# Fitting a nanobody to an OmpR/PhoB-type domain

A surface that mixes aromatic rings, polar groups and charges poses a double problem: a binder has to cover the greasy parts while finding partners for the polar atoms it shields from water. The target here, an OmpR/PhoB-type domain-containing protein, presents such a surface across its strands and loops.

Target sequence: MLSNFPFVSGANVTVYPESHELLIAGKSVHCTPALFRLLTVLLKNYCATVSYNSLLDVGDRPLLAREQNLLKVQISYLRRLLKNSRAQLEIKNVYDTGYQARPRR

Starting nanobody: EVQLVESGGGLVQAGGSLRLSCVASGITIRGRQFAWYRQPPGNERDWVATIAPNKAEYADSVKGRFTVSRDNAKNTLYLQMNSLEPEDTATYYCWDPEHRIWGQGTLVTVSS

Predicted starting complex, target first:
């Protein structure tokens, strides 16, 4: 269900889209605009797969090689941010489809 | 002003059960999302569970043992904790992500 609240959350991670704020375990965490956007989309679709195209905000077409590489790099940075901040959340690649945010084991 | 007050903590032996309460004031809990966290001695706060209008979510370490619920008439959130283990020893907090308010916490001690 999409949230009607001023925030979106999963596990111990909460984003506030209006103010561009990220909290993990209730503490503010610095996040670049690009990573914040990715995390917001993933959390709005928590436990569901978001296509590669939707994550890059591009049309329904084959991705360019540089677009694929950009997304992989951005996801890698997002995973590092989540790990360094002790997020109880993981970002899983769903082969040939997209990425999914879900509770970390 | 929005306030959350936890209660129901105490000393319990391993294998036992305990129900925590979180009474909200200054807001109505109906239709809103809240979470339970816990802070083990000497450690950071860990997420335990989230209760939203149509769903509940649990940390892997408590699935099957803990249950969240609410009583809108009493404006109260609950955390039912069963099959308690010493590792569940912590101060338990309720969290309102909308107003960014923590409760004062209630201590749960589980002895072996």
């Amino acid at each position: 269900m999409l949230s009607n609240f001023p925030f979106v959350s999963g596990a111990n991670v909460t984003v506030y889209p209006e103010s561009h704020e990220l909290l993990i375990a209730g503490k503010s965490v610095h996040c670049t605009p690009a990573l914040f956007r990715l995390l917001t989309v993933l959390l709005k679709n928590y436990c569901a797969t978001v296509s590669y195209n939707s994550l890059l905000d591009v049309g329904d077409r084959p991705l360019l090689a540089r677009e694929q590489n950009l997304l992989k790099v951005q996801i890698s940075y997002l995973r590092r941010l989540l790990k360094n901040s002790r997020a109880q959340l993981e970002i899983k690649n769903v082969y040939d489809t997209g990425y999914q945010a879900r509770p970390r084991r | 002003e929005v306030q959350l007050v936890e209660s129901g903590g105490g000393l319990v032996q391993a294998g036992g059960s305990l129900r925590l309460s979180c009474v909200a004031s200054g807001i109505t809990i109906r239709g809103r999302q809240f979470a339970w966290y816990r802070q083990p001695p000497g450690n950071e706060r860990d997420w335990v569970a989230t209760i939203a209008p149509n769903k509940a979510e649990y940390a892997d370490s408590v699935k099957g043992r803990f249950t969240v619920s609410r009583d809108n008439a009493k404006n109260t959130l609950y955390l039912q904790m069963n099959s308690l283990e010493p590792e569940d020893t912590a101060t338990y907090y309720c969290w309102d992500p909308e107003h960014r308010i923590w409760g004062q916490g209630t201590l749960v001690t589980v002895s072996s």

Numbering runs sequentially along each chain and follows no antibody scheme. All structures and outcomes are computed, and none is confirmed by experiment.

At the start, the binder's CDR1 and CDR3 lie around target Phe7, CDR3 also meets target Tyr16 and Glu21, and CDR2 reaches target Tyr46. From the binder's framework, Tyr37 and Trp47 lie against target Asn12 and nearby residues. Every swap below is made in the binder, on the best design so far.

## Gln33 to Ile and Ala52 to Ser

This pair of swaps is predicted to be an affinity-reducing change. In CDR1, Gln33 rests against target Phe7 and hydrogen-bonds to target Ser9. Isoleucine keeps the ring contact and adds target Phe5, but its side chain cannot hydrogen-bond. Position 52, in CDR2, has no lasting target contact with either residue.

Elsewhere, binder Tyr37 loses target Asn12, binder Trp95 loses target Gly26, and binder Trp47 gives up its backbone hydrogen bond to target Gln88. Neither swap is kept.

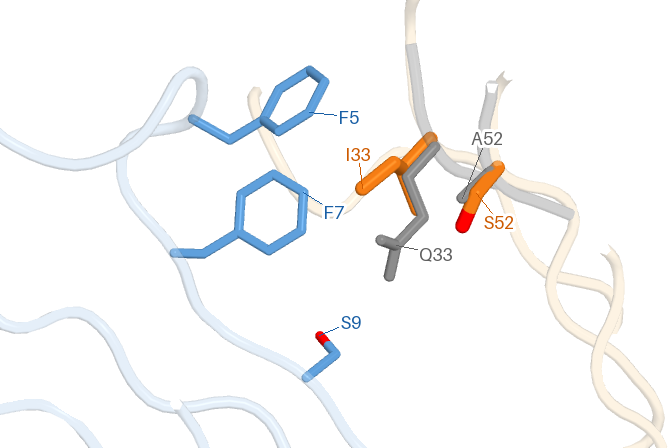
Gln33 to Ile and Ala52 to Ser with target Phe5, Phe7 and Ser9, showing old side chains in gray, new ones in orange and target residues in blue. Throughout, dashed lines are the polar contacts of just the one model drawn; a bond that most other predictions lack is treated as absent in the text.

## Gln33 to Ile

This single mutant is expected to bind the target far less avidly than the starting design. Isoleucine again exchanges the bond to target Ser9 for contact with target Phe5, and binder Trp95 again leaves target Gly26. The added hydrophobic contact apparently cannot replace what glutamine's amide provides, so Gln33 stays.

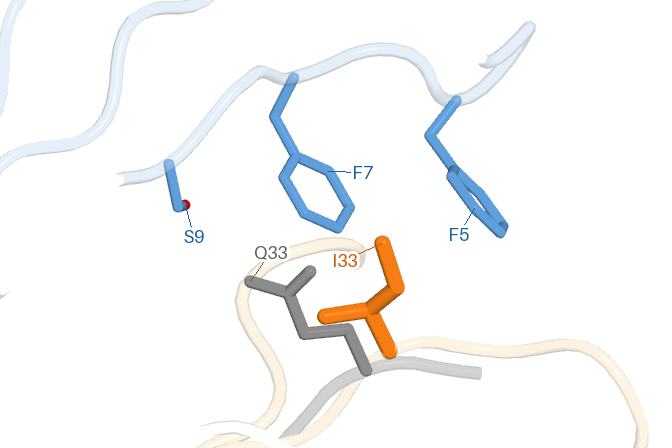
Gln33 to Ile beside target Phe5, Phe7 and Ser9.

## Gln33 to Ile and Ala56 to Glu

There is reason to expect that these swaps together make binding weaker. Ile33 makes the same exchange as before, while position 56 in CDR2 forms no stable contact as alanine or glutamate. Both double variants fare less badly than Ile33 alone, which hints that their second swaps soften the loss, though neither engages the target steadily. The starting design stands.

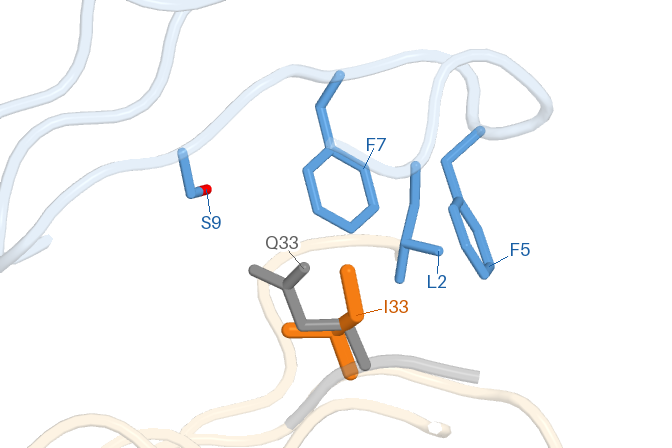
Gln33 to Ile with target Leu2, Phe5, Phe7 and Ser9.

## Trp95 to His and Glu98 to Val

The thing to know about this CDR3 pair is that it greatly weakens the predicted interaction. Trp95 originally spans target Leu23 and Gly26, and Glu98 lies against target Phe7. The variant cannot be placed reliably on the target, so its contacts are unknown. Histidine offers less nonpolar surface than tryptophan, and valine is shorter than glutamate and uncharged. Either could be responsible, and both are dropped.

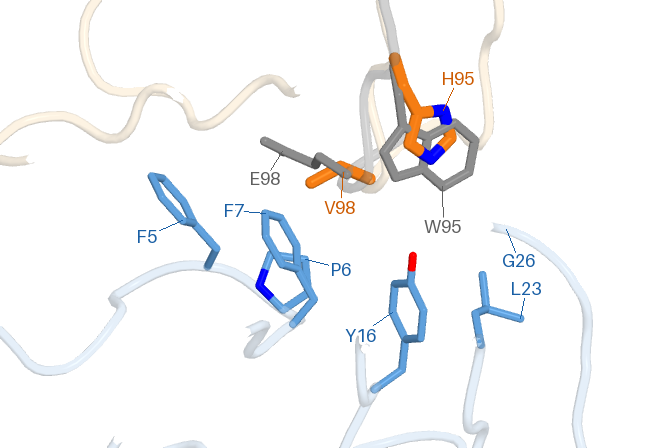
Trp95 to His and Glu98 to Val, laid onto the earlier design's pose, near target Phe7, Tyr16, Leu23 and Gly26.

## Ala59 to Gln

In the modelled complex, Ala59 to Gln lowers affinity. This CDR2 position only grazes target Gln88, and the longer amide side chain does no more, while binder Trp95 loses its contact with target Gly26. The local contacts do not explain the decline, although a small shift of the whole binder might. Alanine is retained.

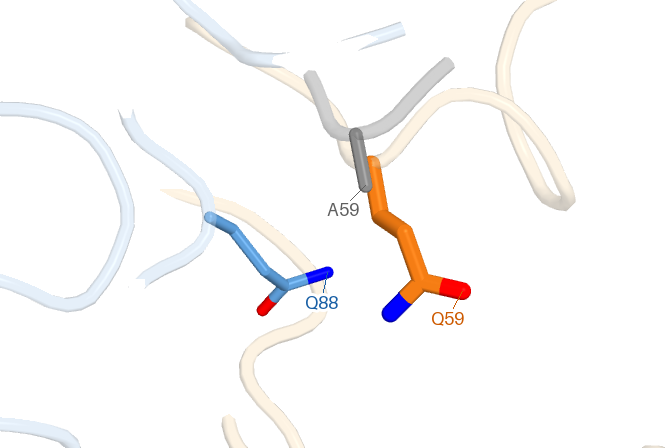
Ala59 to Gln next to target Gln88.

## Glu57 to Met

The Met57 mutant should, by prediction, bind much less avidly than the best design so far. Glu57 in CDR2 hydrogen-bonds to the backbone of target Ala11 and to target Tyr46, against which it also leans. With methionine, no dependable binding arrangement emerges. Methionine has similar reach but no carboxylate, suggesting that length alone is not enough here. The swap is discarded.

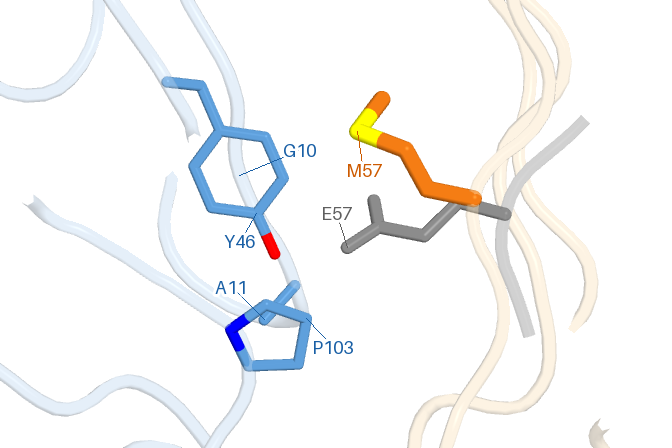
Glu57 to Met among target Gly10, Ala11, Tyr46 and Pro103.

## Thr50 to Ser

Thr50 to Ser can be expected to make binding much weaker. The swap removes just a methyl group from CDR2, and both residues merely brush target Ala11. Binder Glu57 gains a packing contact with that alanine, but binder Gln33 loses its hydrogen bond to target Ser9, binder Trp47 its backbone bond to target Gln88, and binder Tyr37 its contact with target Asn12. Threonine may brace the surrounding binding face, and it remains in place.

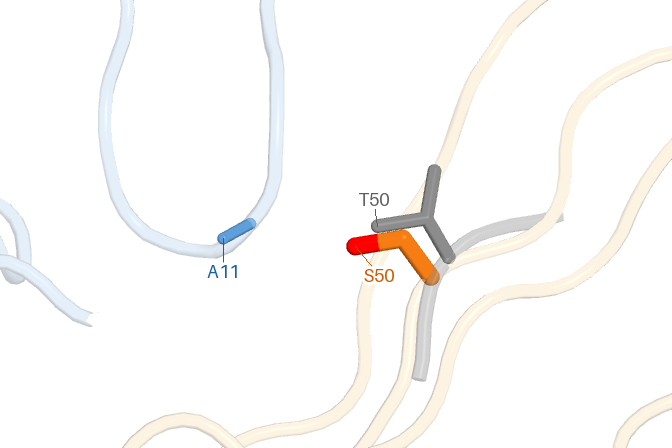
Thr50 to Ser beside target Ala11.

## Pro97 to Tyr and Arg100 to Gly

The main point about these CDR3 swaps is that they sharply weaken the computed interaction. Pro97 sits against target Phe7 and makes a backbone hydrogen bond to target Tyr16. Arg100 lies along the same tyrosine and forms a salt bridge with target Glu21.

The variant's position on the target is uncertain. Removing a proline and adding a glycine could loosen the loop, and the positive charge is gone too, but these effects cannot be separated here. Neither swap goes forward.

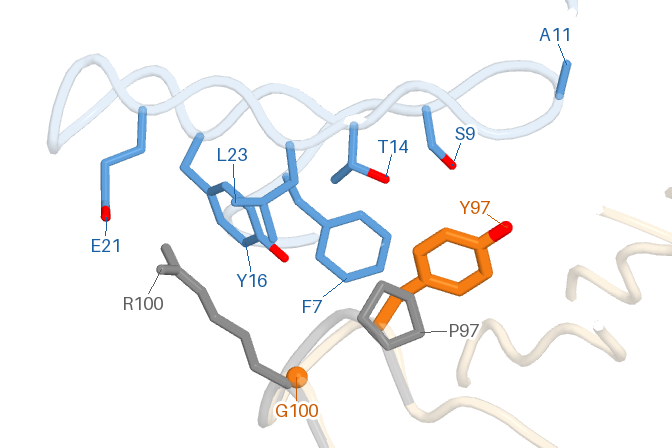
Pro97 to Tyr and Arg100 to Gly, overlaid on the earlier design's pose, with target Phe7, Tyr16 and Glu21.

## Arg100 to Asp

Arg100 to Asp is computed to be a strongly affinity-reducing change. A long cation that meets target Tyr16 and Glu21 becomes a short anion, and no trustworthy complex results. Aspartate cannot form the salt bridge and may repel the target's glutamate, so arginine stays.

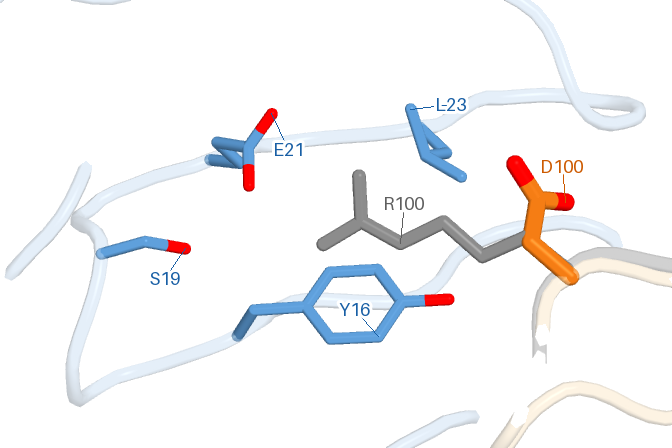
Arg100 to Asp, set onto the earlier design's pose, near target Tyr16, Ser19, Glu21 and Leu23.

## Lys55 to Met and Ala56 to Glu

This double mutant is predicted to bind the target more avidly than the starting design. Neither CDR2 position holds a steady target contact before or after, so direct contacts do not explain the gain. The pair makes the loop more negative, which might alter its shape or its long-range electrostatics. Neither swap is tested alone, so the credit belongs to the pair. Met55 and Glu56 are carried forward in the new best design so far.

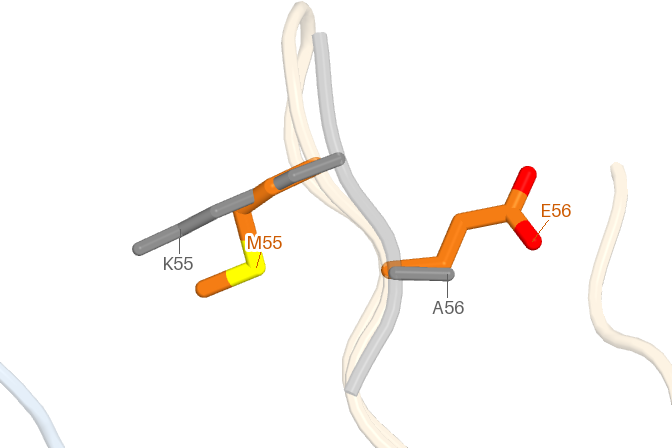
Lys55 to Met and Ala56 to Glu, with no target residue near enough to be drawn.

## Arg100 to Tyr

There are grounds to expect far weaker binding from Arg100 to Tyr. A tyrosine could in principle stack on target Tyr16, where arginine lies, but it has no charge to pair with target Glu21. The variant finds no convincing placement, which suggests that a ring cannot stand in for arginine's flat, charged tip. It is set aside.

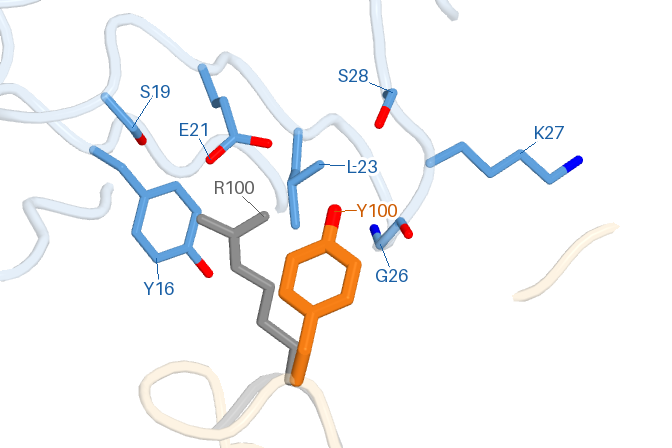
Arg100 to Tyr, superimposed on the earlier design's pose, with target residues including Tyr16, Glu21 and Leu23.

## Glu57 to Asp

What matters about Glu57 to Asp is that it strengthens the predicted interaction. Aspartate, shorter by a methylene, keeps both the hydrogen bond and the close contact with target Tyr46. It gives up the bond to the backbone of target Ala11, while binder Trp47 gains contact with target Pro103.

One reading is that the shorter acid holds the tyrosine while letting the framework settle closer, so that a better overall fit outweighs a lost hydrogen bond. Asp57 joins Met55 and Glu56 in the best design so far.

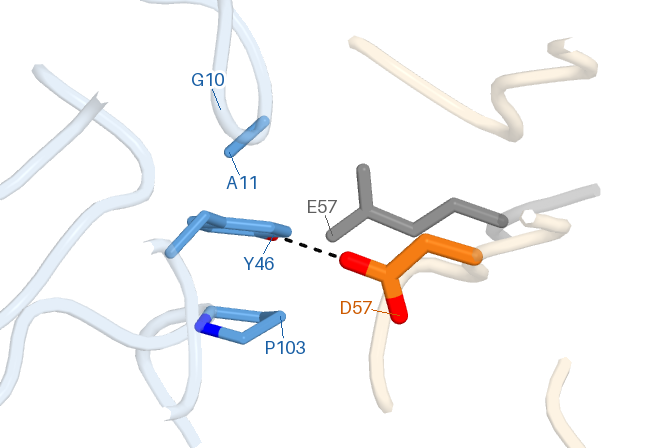
Glu57 to Asp among target Gly10, Ala11, Tyr46 and Pro103.

## Arg32 to Tyr and Trp95 to Tyr

For the modelled complex, this variant brings a large reduction in affinity. In the best design so far, Arg32 of CDR1 only skims target Phe5, and Trp95 rests on target Gly26. With both tyrosines, the binding geometry is unresolved. Glycine leaves backbone exposed for a broad ring to cover, which may suit tryptophan, but Trp95 is never swapped alone and losing Arg32 could matter as much. Both original residues are kept.

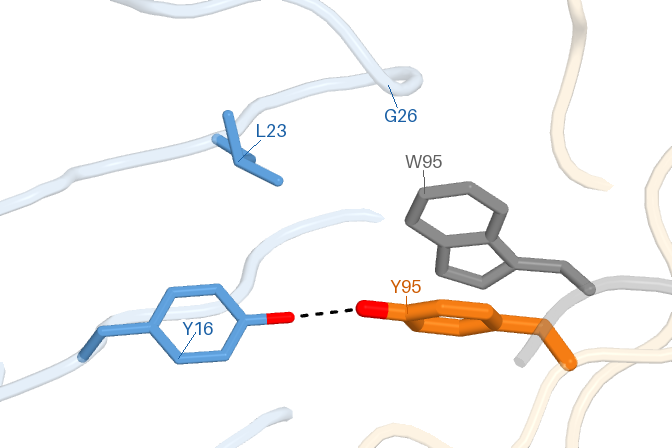
Trp95 to Tyr with target Tyr16, Leu23 and Gly26.

## Glu98 to Pro

The Pro98 mutant is expected to hold the target far less tightly than the best design so far. Glu98 now lies against target Pro6 and Phe7, whereas the proline variant has no reliable docked position. Proline restricts the backbone and removes its amide hydrogen, and directly after binder Pro97 it may distort CDR3. The swap is not adopted.

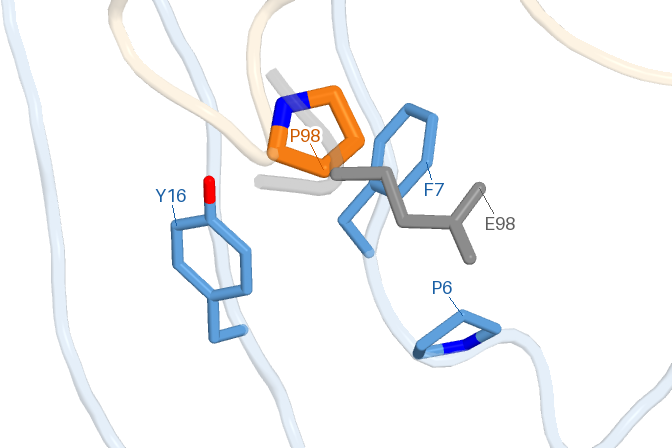
Glu98 to Pro near target Pro6, Phe7 and Tyr16.

## Arg100 to Ile

The expectation for Arg100 to Ile is much weaker binding. Isoleucine offers hydrocarbon to target Tyr16 but lacks the reach and charge to pair with target Glu21, and the complex is again poorly defined. Every replacement tried here removes the positive charge, so the salt bridge is a plausible common cause. Arg100 remains.

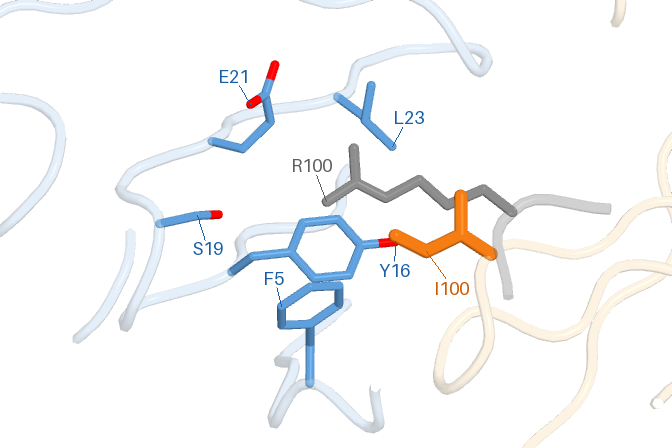
Arg100 to Ile with target Phe5, Tyr16, Ser19, Glu21 and Leu23.

## Asp57 to Ser

The thing to note about Asp57 to Ser is that it severely weakens the modelled interaction. Aspartate hydrogen-bonds to target Tyr46 and sits against it, while serine scarcely reaches it. Binder Tyr37 also loses target Ala25, and binder Trp95 loses target Gly26. A small, neutral hydroxyl seems unable to secure this part of the interface, and aspartate is kept.

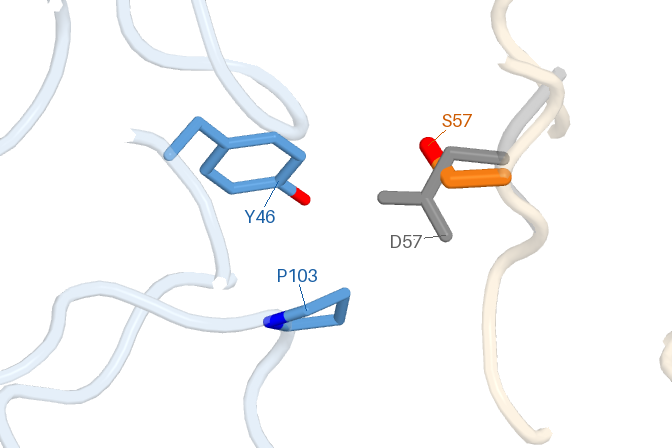
Asp57 to Ser beside target Tyr46 and Pro103.

## Asp57 to Thr and Pro97 to Ile

Together these swaps are predicted to cut affinity steeply. They remove both the carboxylate that bonds to target Tyr46 and the proline that meets target Phe7 and Tyr16. The resulting complex is too uncertain to read contacts from. With CDR2 and CDR3 altered at once, the loss cannot be assigned to either swap, and neither is retained.

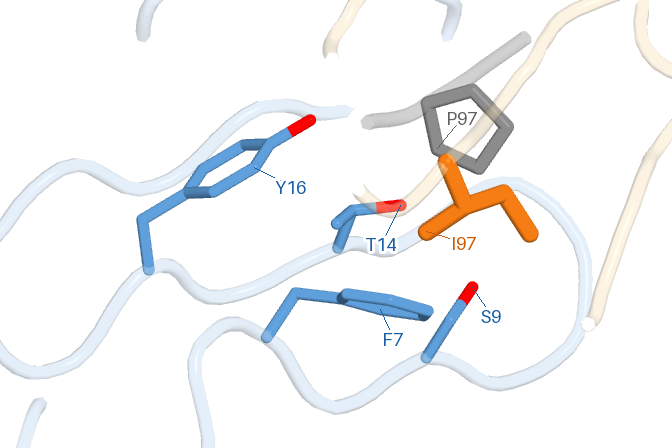
Pro97 to Ile with target Phe7, Ser9, Thr14 and Tyr16.

## Asp57 to Tyr

The Tyr57 mutant should bind far less avidly than the best design so far, according to the prediction. Its ring contacts target Tyr46 and Cys47, but the hydrogen bond to the target's tyrosine disappears. In CDR3, binder Trp95 loses target Gly26 and binder Glu98 loses target Pro6. The missing carboxylate is a likely cause, and the added bulk may also tilt the binder. Asp57 stays.

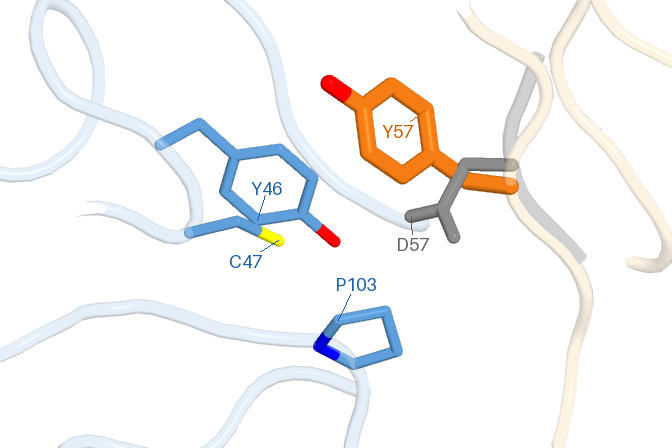
Asp57 to Tyr near target Tyr46, Cys47 and Pro103.

## The design with Lys55 to Met, Ala56 to Glu and Glu57 to Asp

The best design overall carries these adjacent CDR2 swaps. It is predicted to bind far better than the starting nanobody, and its interface is modelled with confidence.

Final sequence: EVQLVESGGGLVQAGGSLRLSCVASGITIRGRQFAWYRQPPGNERDWVATIAPNMEDYADSVKGRFTVSRDNAKNTLYLQMNSLEPEDTATYYCWDPEHRIWGQGTLVTVSS

Some unchanged residues have different contacts in this complex. Binder Glu44 forms its salt bridge with target Arg86 instead of target Lys27, and binder Asp60 lies against target Arg105. Binder Gln33 keeps target Phe7 but no longer bonds to target Ser9, so that bond alone probably does not explain the preference for glutamine over isoleucine.

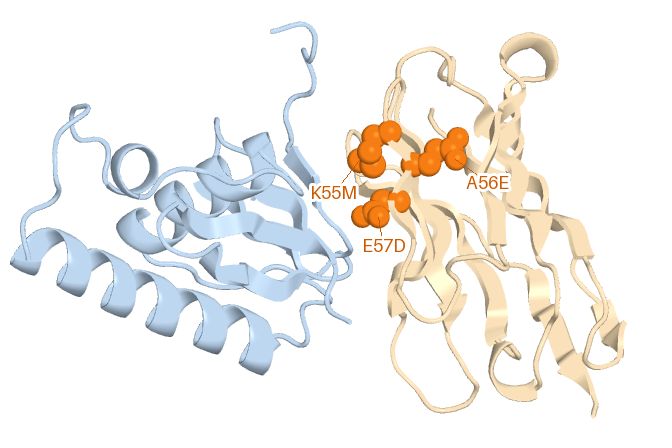
The whole final complex, with the target in pale blue, the binder in pale orange and the side chains that differ from the start as orange spheres.

## What this target wants from a binder

The predictions favor an acid at binder position 57 that hydrogen-bonds to target Tyr46, with aspartate ahead of glutamate and methionine, serine and tyrosine all faring poorly. At binder position 100 they favor arginine, which both lies along target Tyr16 and pairs with target Glu21. The acidic, aromatic and aliphatic replacements tried there are all strongly disfavored.

Around these anchors, the favored binder keeps Gln33, Pro97 and Glu98 against target Phe7, and Trp95 over target Gly26, although the evidence for Trp95 and Pro97 comes only from paired swaps. Binder Tyr37 and Trp47 supply aromatic framework contact and remain untested. Binder Thr50 and Ala59 are preferred to the alternatives tried despite their marginal contact, and Met55 with Glu56 is favored as a pair for reasons the contacts leave open.

The predictions argue against trading the binder's polar partners for hydrophobic bulk, placing proline at binder position 98, or assuming that a residue with little target contact is free to change.